Target, a nuclear transport factor 2 family protein from Micrococcales: MTNPIPTSGAADATATDITVDDIATAAQAIVDAFAANDEADYFGRFAPDCSFAFHTDGVIHTERDAWQQGWRELRADGWEVLECHSLVTHIQLIPEGGIFVHELETTARTGDDTETYRERETIVFTRRDGELVAVHEHLSTIDDTAADTQTDASEAAA

Starting minibinder: MNYTKPELISISRRLKNEIKEAKRRGDDEEVERLLRELLEIVRQYPDNWRVRFYAFLVEQILSQ

The predicted pose of the binder on its target:
Amino acid sequence: MTNPIPTSGAADATATDITVDDIATAAQAIVDAFAANDEADYFGRFAPDCSFAFHTDGVIHTERDAWQQGWRELRADGWEVLECHSLVTHIQLIPEGGIFVHELETTARTGDDTETYRERETIVFTRRDGELVAVHEHLSTIDDTAADTQTDASEAAA
Amino acid sequence: MNYTKPELISISRRLKNEIKEAKRRGDDEEVERLLRELLEIVRQYPDNWRVRFYAFLVEQILSQ
């Protein structure tokens, strides 16, 4: 889809509607590029000023290059995505974009071993220059249980 | 201890691997010793994302 013809004072409703399917497609493309370890395709789907809030970082990054540098360091250390799947998804449309929320499961090589881990992720998409791009990503842990080590109450009562 | 960034990545990955293996063997004393070592590195380098990533992986391993 090329840029629609801008019309001042006239409606062109076919040029601007963003659907749930559009957000789902944009999000799936990010997941697929991540799973393929395709740096250009993956990072090309984020705005240069995209912000990232990762549970693994002590600060919020306000530019794509910060996450891209971290990704390159992972790759250089032998990290490689083997699989990445959306498990639970929700899409909320907003003006000119959408909020994609999912729980994802990543299987990745970490040097000579593999690990499978789950995270909750929010990706906010907006239209820029006729394209949906990600402008914010939040990545958090999932706490399925109060998995605090069981303190044996009978032992403590003794 | 003054680790370079590549050294922090390697040490954190090694500790993750050793904790995973010790847990698999049921060696709870070794798991605790290694976890203490990892948490000291986290305390010294709390803003290092790679250290925090491997600590996250260890948390996932230990909660299984």

All structures and effects on binding described here were computed, so they are plausible estimates rather than measurements.

The first variant, R13N/K16N/W49Y/R52K, was predicted to be strongly deleterious. In the starting binder, R13 and R52 hydrogen-bonded to the target backbone, K16 formed a salt bridge with target E115, and W49 lay against target G70, E73 and L74. The variant could not be placed reliably, and no single replacement could be blamed.

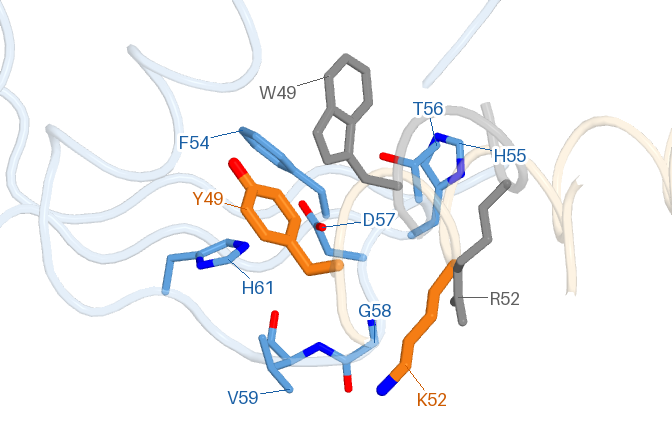
W49Y/R52K overlaid on the earlier pose, with old side chains gray, new ones orange and target residues, including H55, T56 and D57, blue. These views use one predicted model apiece and draw its polar contacts as dashes; a bond that most other predictions lack is treated as absent in the text.

K20L/W49G/Q60S/S63R was also predicted to be strongly deleterious. It removed the lysine that paired with target D113 and E115, along with the indole that covered the target helix around L74. Either loss may have mattered, but no dependable binding mode emerged to inspect.

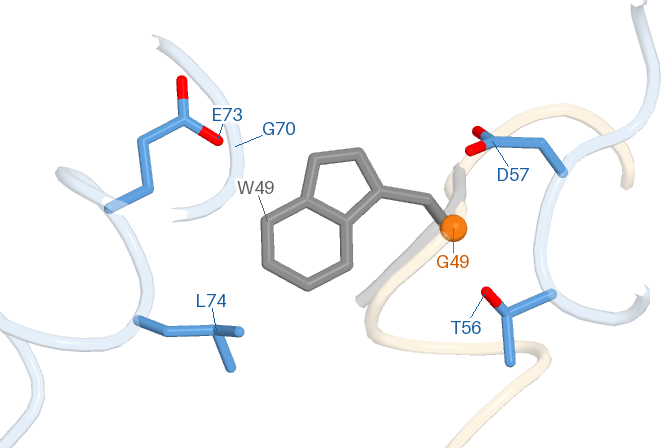
W49G overlaid on the earlier pose, near target G70, E73 and L74.

For Q60L alone, the prediction was severely deleterious. The binder's glutamine had rested against target Y117, and with leucine the complex became uncertain. Leucine usually sits well on an aromatic ring, so that contact did not explain the result.

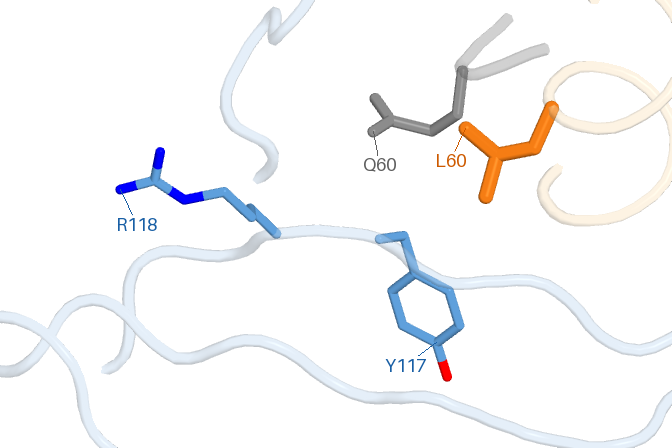
Q60L beside target Y117 and R118.

F53Y was predicted to be beneficial and became the incumbent. The phenylalanine, on binder helix 3, had sat against target T56, W79 and Y117. Tyrosine nestled against L74, W79 and Y117 and hydrogen-bonded to the latter two, suggesting that its hydroxyl satisfied polar groups in an otherwise hydrophobic pocket.

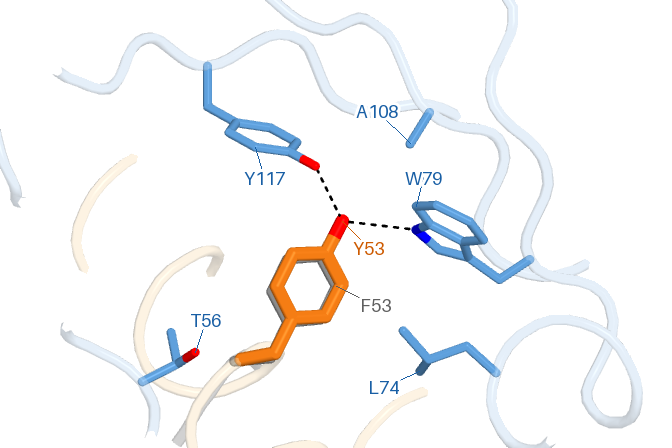
F53Y among target T56, L74, W79 and Y117.

Q64H was predicted to be neutral and was not kept. Neither side chain made a lasting target contact from the binder's C-terminus, which probably accounted for the indifference.

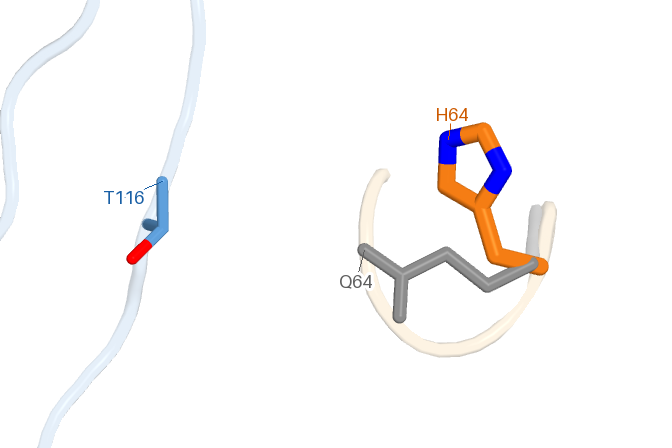
Q64H near target T116.

The replacement F56I was predicted to be highly deleterious. The binder's phenyl ring had spanned target H55, T56, Y117, E119 and T141, whereas the isoleucine variant found no convincing placement. A shorter, branched side chain presumably could not cover so broad a patch.

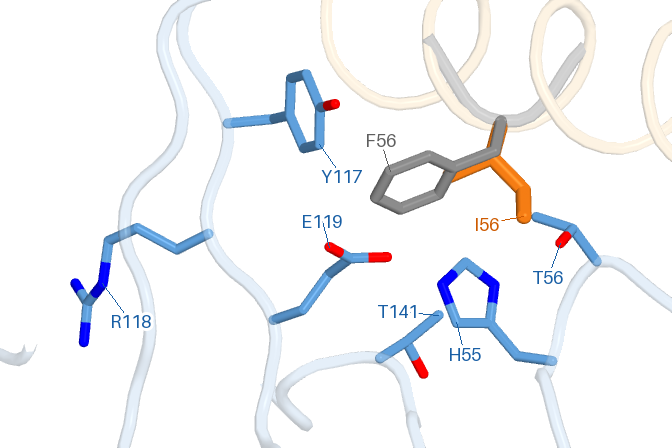
F56I overlaid on the earlier pose, near target H55, Y117, E119 and T141.

S10N, on binder helix 1, was predicted to be strongly deleterious. Serine had only grazed target D77, and asparagine held no stable contact. Elsewhere, binder I9 left target E73 and binder R52 lost its hydrogen bond to the backbone of target T56, but these changes hardly explained so large a penalty.

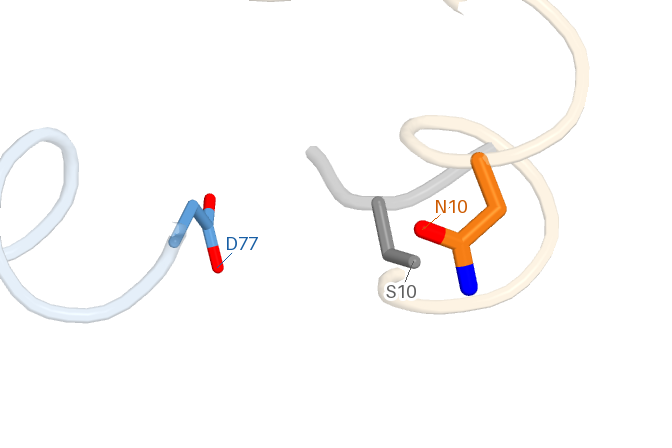
S10N near target D77.

The variant K20L/W49K/R50F/Y53F was predicted to be severely deleterious. The binder shifted, L20 lost the salt bridges to target D113 and E115, and K49 gave up the tryptophan's packing against target D57, W67, G70 and L74. Binder F50 could not pair with target E73, and F53 moved from the aromatic pocket to target T110. The damage appeared to span both contacting helices.

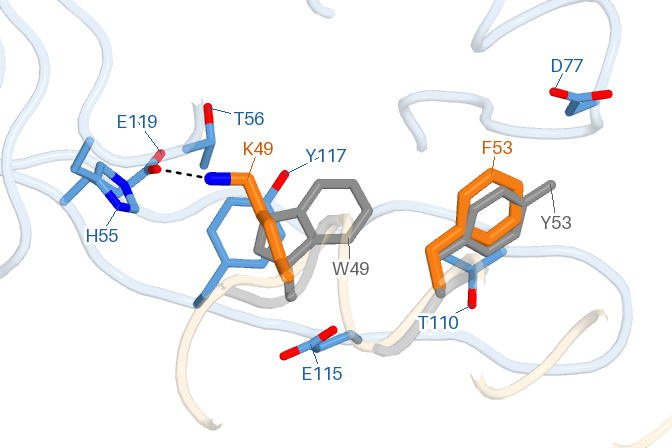
W49K/Y53F with the old binder overlaid on the new pose, near target T56, T110 and Y117.

F56R was likewise strongly deleterious in the prediction. Although target E119 offered a possible charge partner, no trustworthy complex formed. Together with the isoleucine result, this suggested that the patch needed a flat aromatic face.

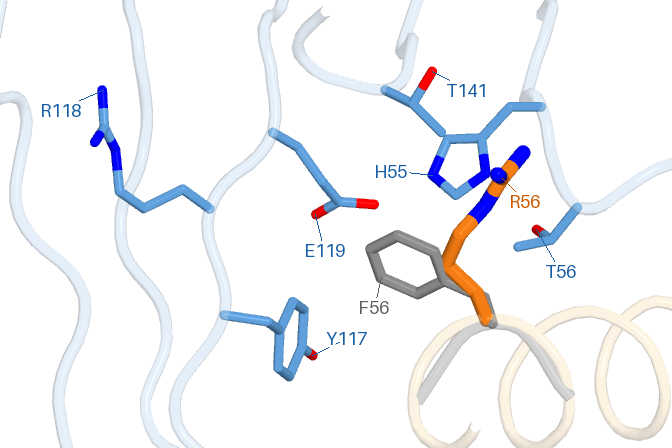
F56R overlaid on the earlier pose, near target H55, Y117 and E119.

R13H was predicted to be neutral, leaving the incumbent in place. Histidine gave up the salt bridge to target D77 and hydrogen-bonded to the backbone of target T110. Binder R50 took over the pairing with D77, which may have offset the loss.

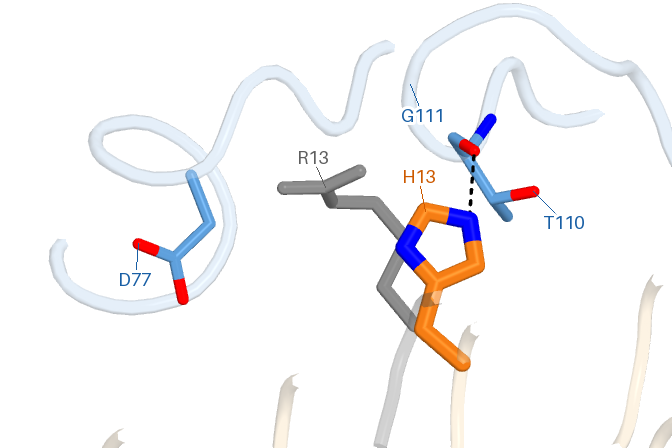
R13H near target D77, T110 and G111.

The predicted effect of Q60E was strongly deleterious. The incumbent's glutamine only brushed target Y117, yet the glutamate variant had no well-defined binding mode. Repulsion from this acidic target was a plausible cause, though charge could not also explain the leucine result.

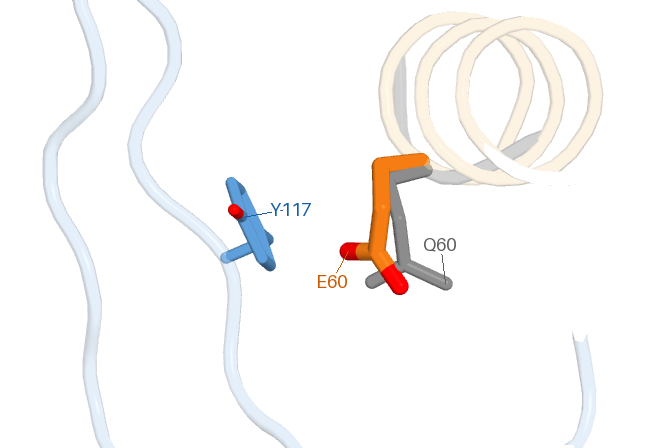
Q60E overlaid on the earlier pose, beside target Y117.

I11V/D47N/N48S/Q64R was predicted to be beneficial, and all four replacements were carried forward. In the binder loop, N47 now touched target G58 and formed a backbone-to-backbone hydrogen bond with it. Binder V11 and S48 made no steady contact, and R64 just reached target T116. The closer loop or the more positive charge may have helped, but neither was isolated.

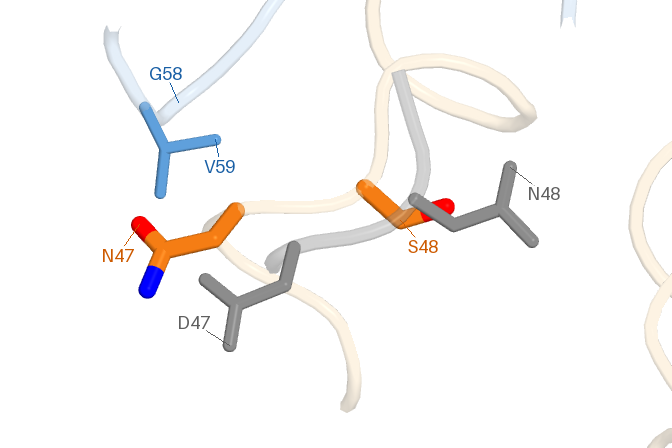
D47N/N48S near target G58 and V59.

R24E/N47D/R50A/Y53L was predicted to be deleterious. Binder L53 still packed against target T56, L74 and W79 but lost target Y117 and the tyrosine's hydrogen bonds. Binder A50 dropped the salt bridge to target E73, D47 lost the backbone bond to target G58, and E24 stayed out of contact. Lost polar anchors and added negative charge may both have contributed.

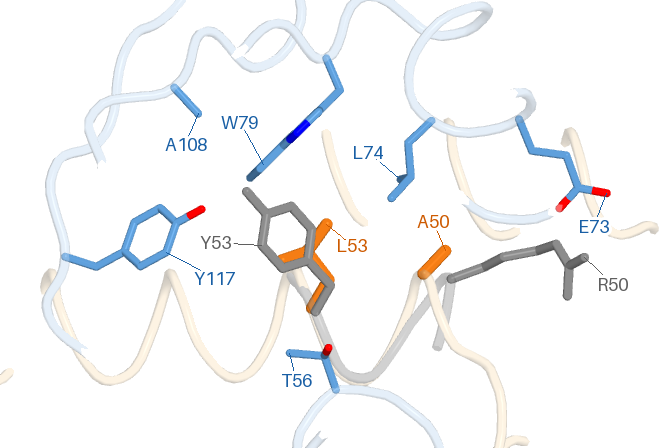
Y53L/R50A near target E73, L74, W79 and Y117.

R50K was predicted to be deleterious as well. Lysine preserved the arginine's salt bridge to target E73, so the contacts offered no explanation.

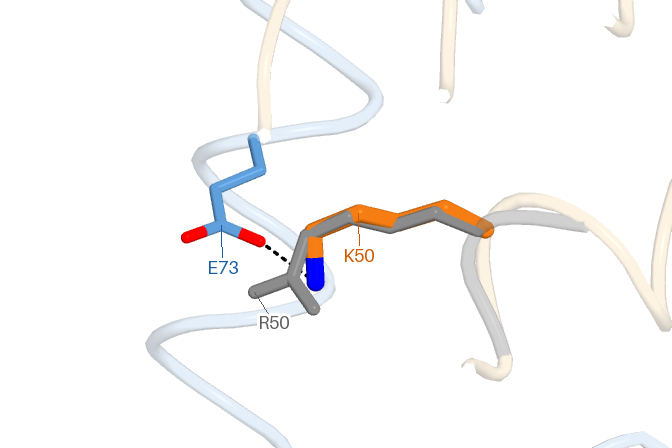
R50K beside target E73.

R13K/N47D/R50T/Y54L was predicted to be beneficial and replaced the incumbent. The binder shifted, with T50 hydrogen-bonding to target D77 and K5 taking over the salt bridge to that residue from position 13. Binder K13 stayed against target T110, L54 largely withdrew from it, and D47 left target G58. Binder W49 now also reached target F54 and H61. This fuller seating of the indole may have driven the gain, although no one replacement could be credited.

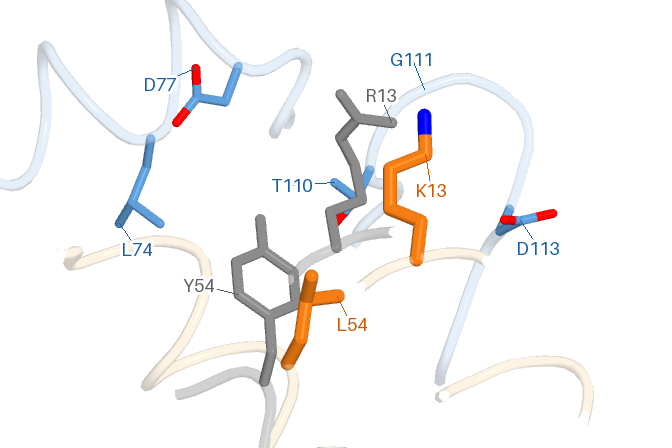
R13K/Y54L near target D77, T110 and D113.

For S48H/W49A/T50F/Y53L, the prediction was deleterious. Of the tryptophan's broad footprint, binder A49 retained only target L74, and L53 lost the hydrogen bonds to target W79 and Y117. Binder F50 traded its hydrogen bond for packing against target L74, D77 and W79, which apparently did not compensate, while H48 merely skimmed D77.

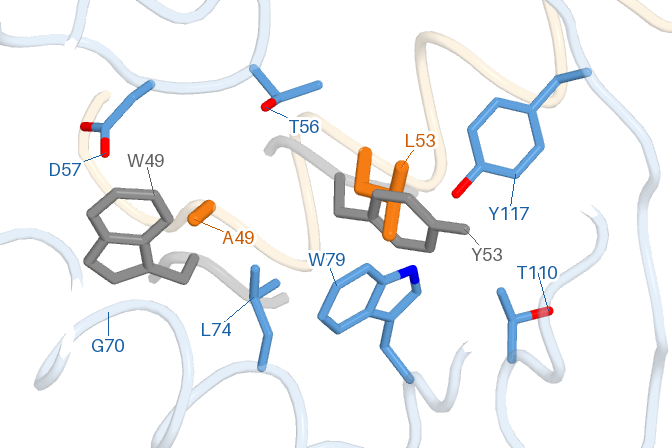
W49A/Y53L near target G70, L74, W79 and Y117.

R52Q was predicted to be neutral and was not adopted. Glutamine stayed against target T56 but lost the hydrogen bond to its backbone and the salt bridge to target D57. Those polar contacts therefore seemed dispensable in this pose.

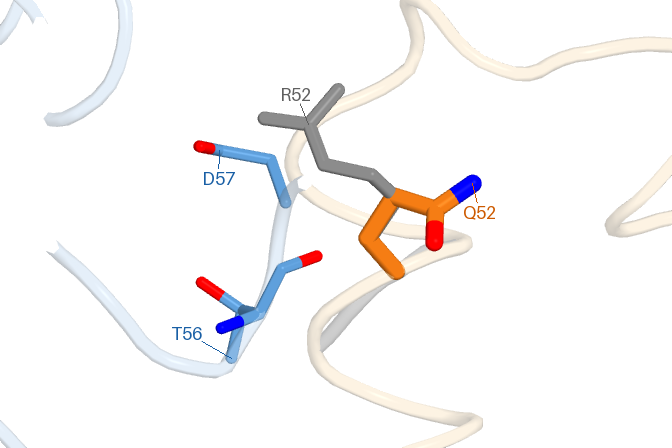
R52Q beside target T56 and D57.

R52M/L54A/Q60R/I61V was predicted to be strongly deleterious. Binder R60 left target Y117 for T141, the backbone of I142 and a salt bridge with D144. Binder M52 scarcely met target T56, and A54 and V61 lost their faint contacts. The result fitted the earlier sensitivity of position 60, although the other replacements may have shared the blame.

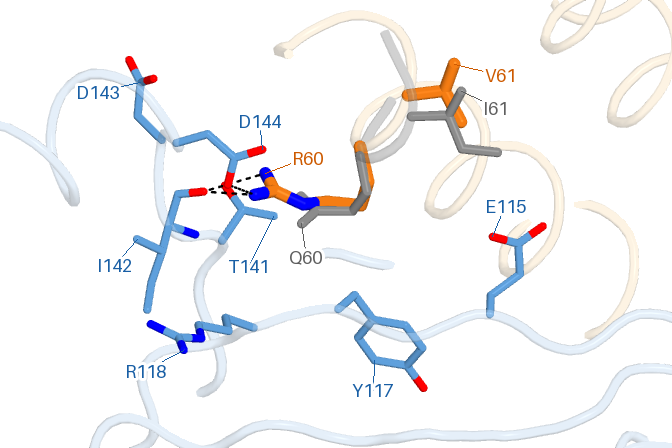
Q60R/I61V near target E115, Y117, T141, I142 and D144.

K13F/N17H/S48Y/Y53F was predicted to be neutral, and the incumbent stood. Binder F13 spread over target D77, G78, T110 and G111, H17 kept the hydrogen bond to target D113, and Y48 made no lasting contact. Binder F53 remained in the pocket without hydrogen bonds, so either the hydroxyl mattered less here or gains elsewhere masked its loss.

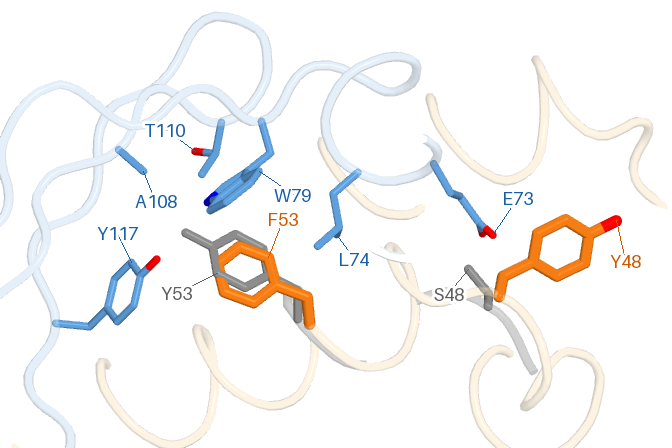
Y53F/S48Y near target E73, L74, W79 and Y117.

The best design overall carried I11V/R13K/N48S/R50T/F53Y/Y54L/Q64R, a set predicted to be strongly beneficial relative to the start, and its interface was modelled with confidence.

Final sequence: MNYTKPELISVSKRLKNEIKEAKRRGDDEEVERLLRELLEIVRQYPDSWTVRYLAFLVEQILSR

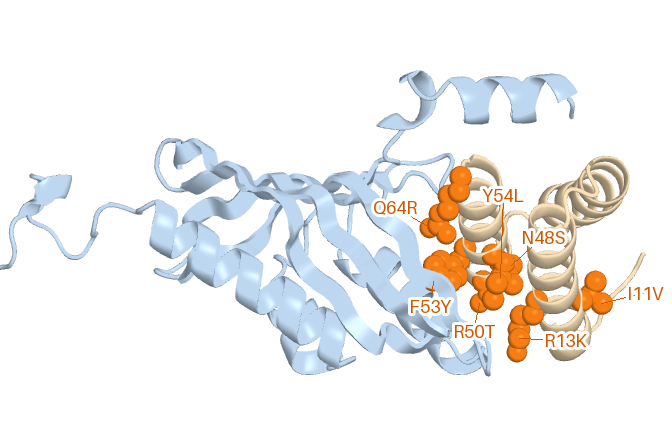
The final complex, with the target pale blue, the binder pale orange and side chains that differ from the start as orange spheres.

The predictions favored a binder built around three aromatic residues on helix 3. W49 supplied a large ring between target F54, H61, W67 and L74, although it was never replaced alone. Y53 filled the pocket at target L74, W79 and Y117 and added hydrogen bonds, and F53Y was the only single replacement predicted to be beneficial. F56 covered target H55, Y117, E119 and T141, where neither isoleucine nor arginine could stand in.

Around that core, the predictions favored basic or neutral polar side chains facing the target's acids: binder K5 and T50 at D77, K16 and K20 at E115, and N17 at D113. Binder positions 13, 52 and 64 tolerated other polar residues. The predictions argued for keeping Q60 and S10 despite their modest contacts, and against exchanging core aromatics for smaller or charged side chains, placing an acid at position 60, or counting a new salt bridge as an improvement in itself.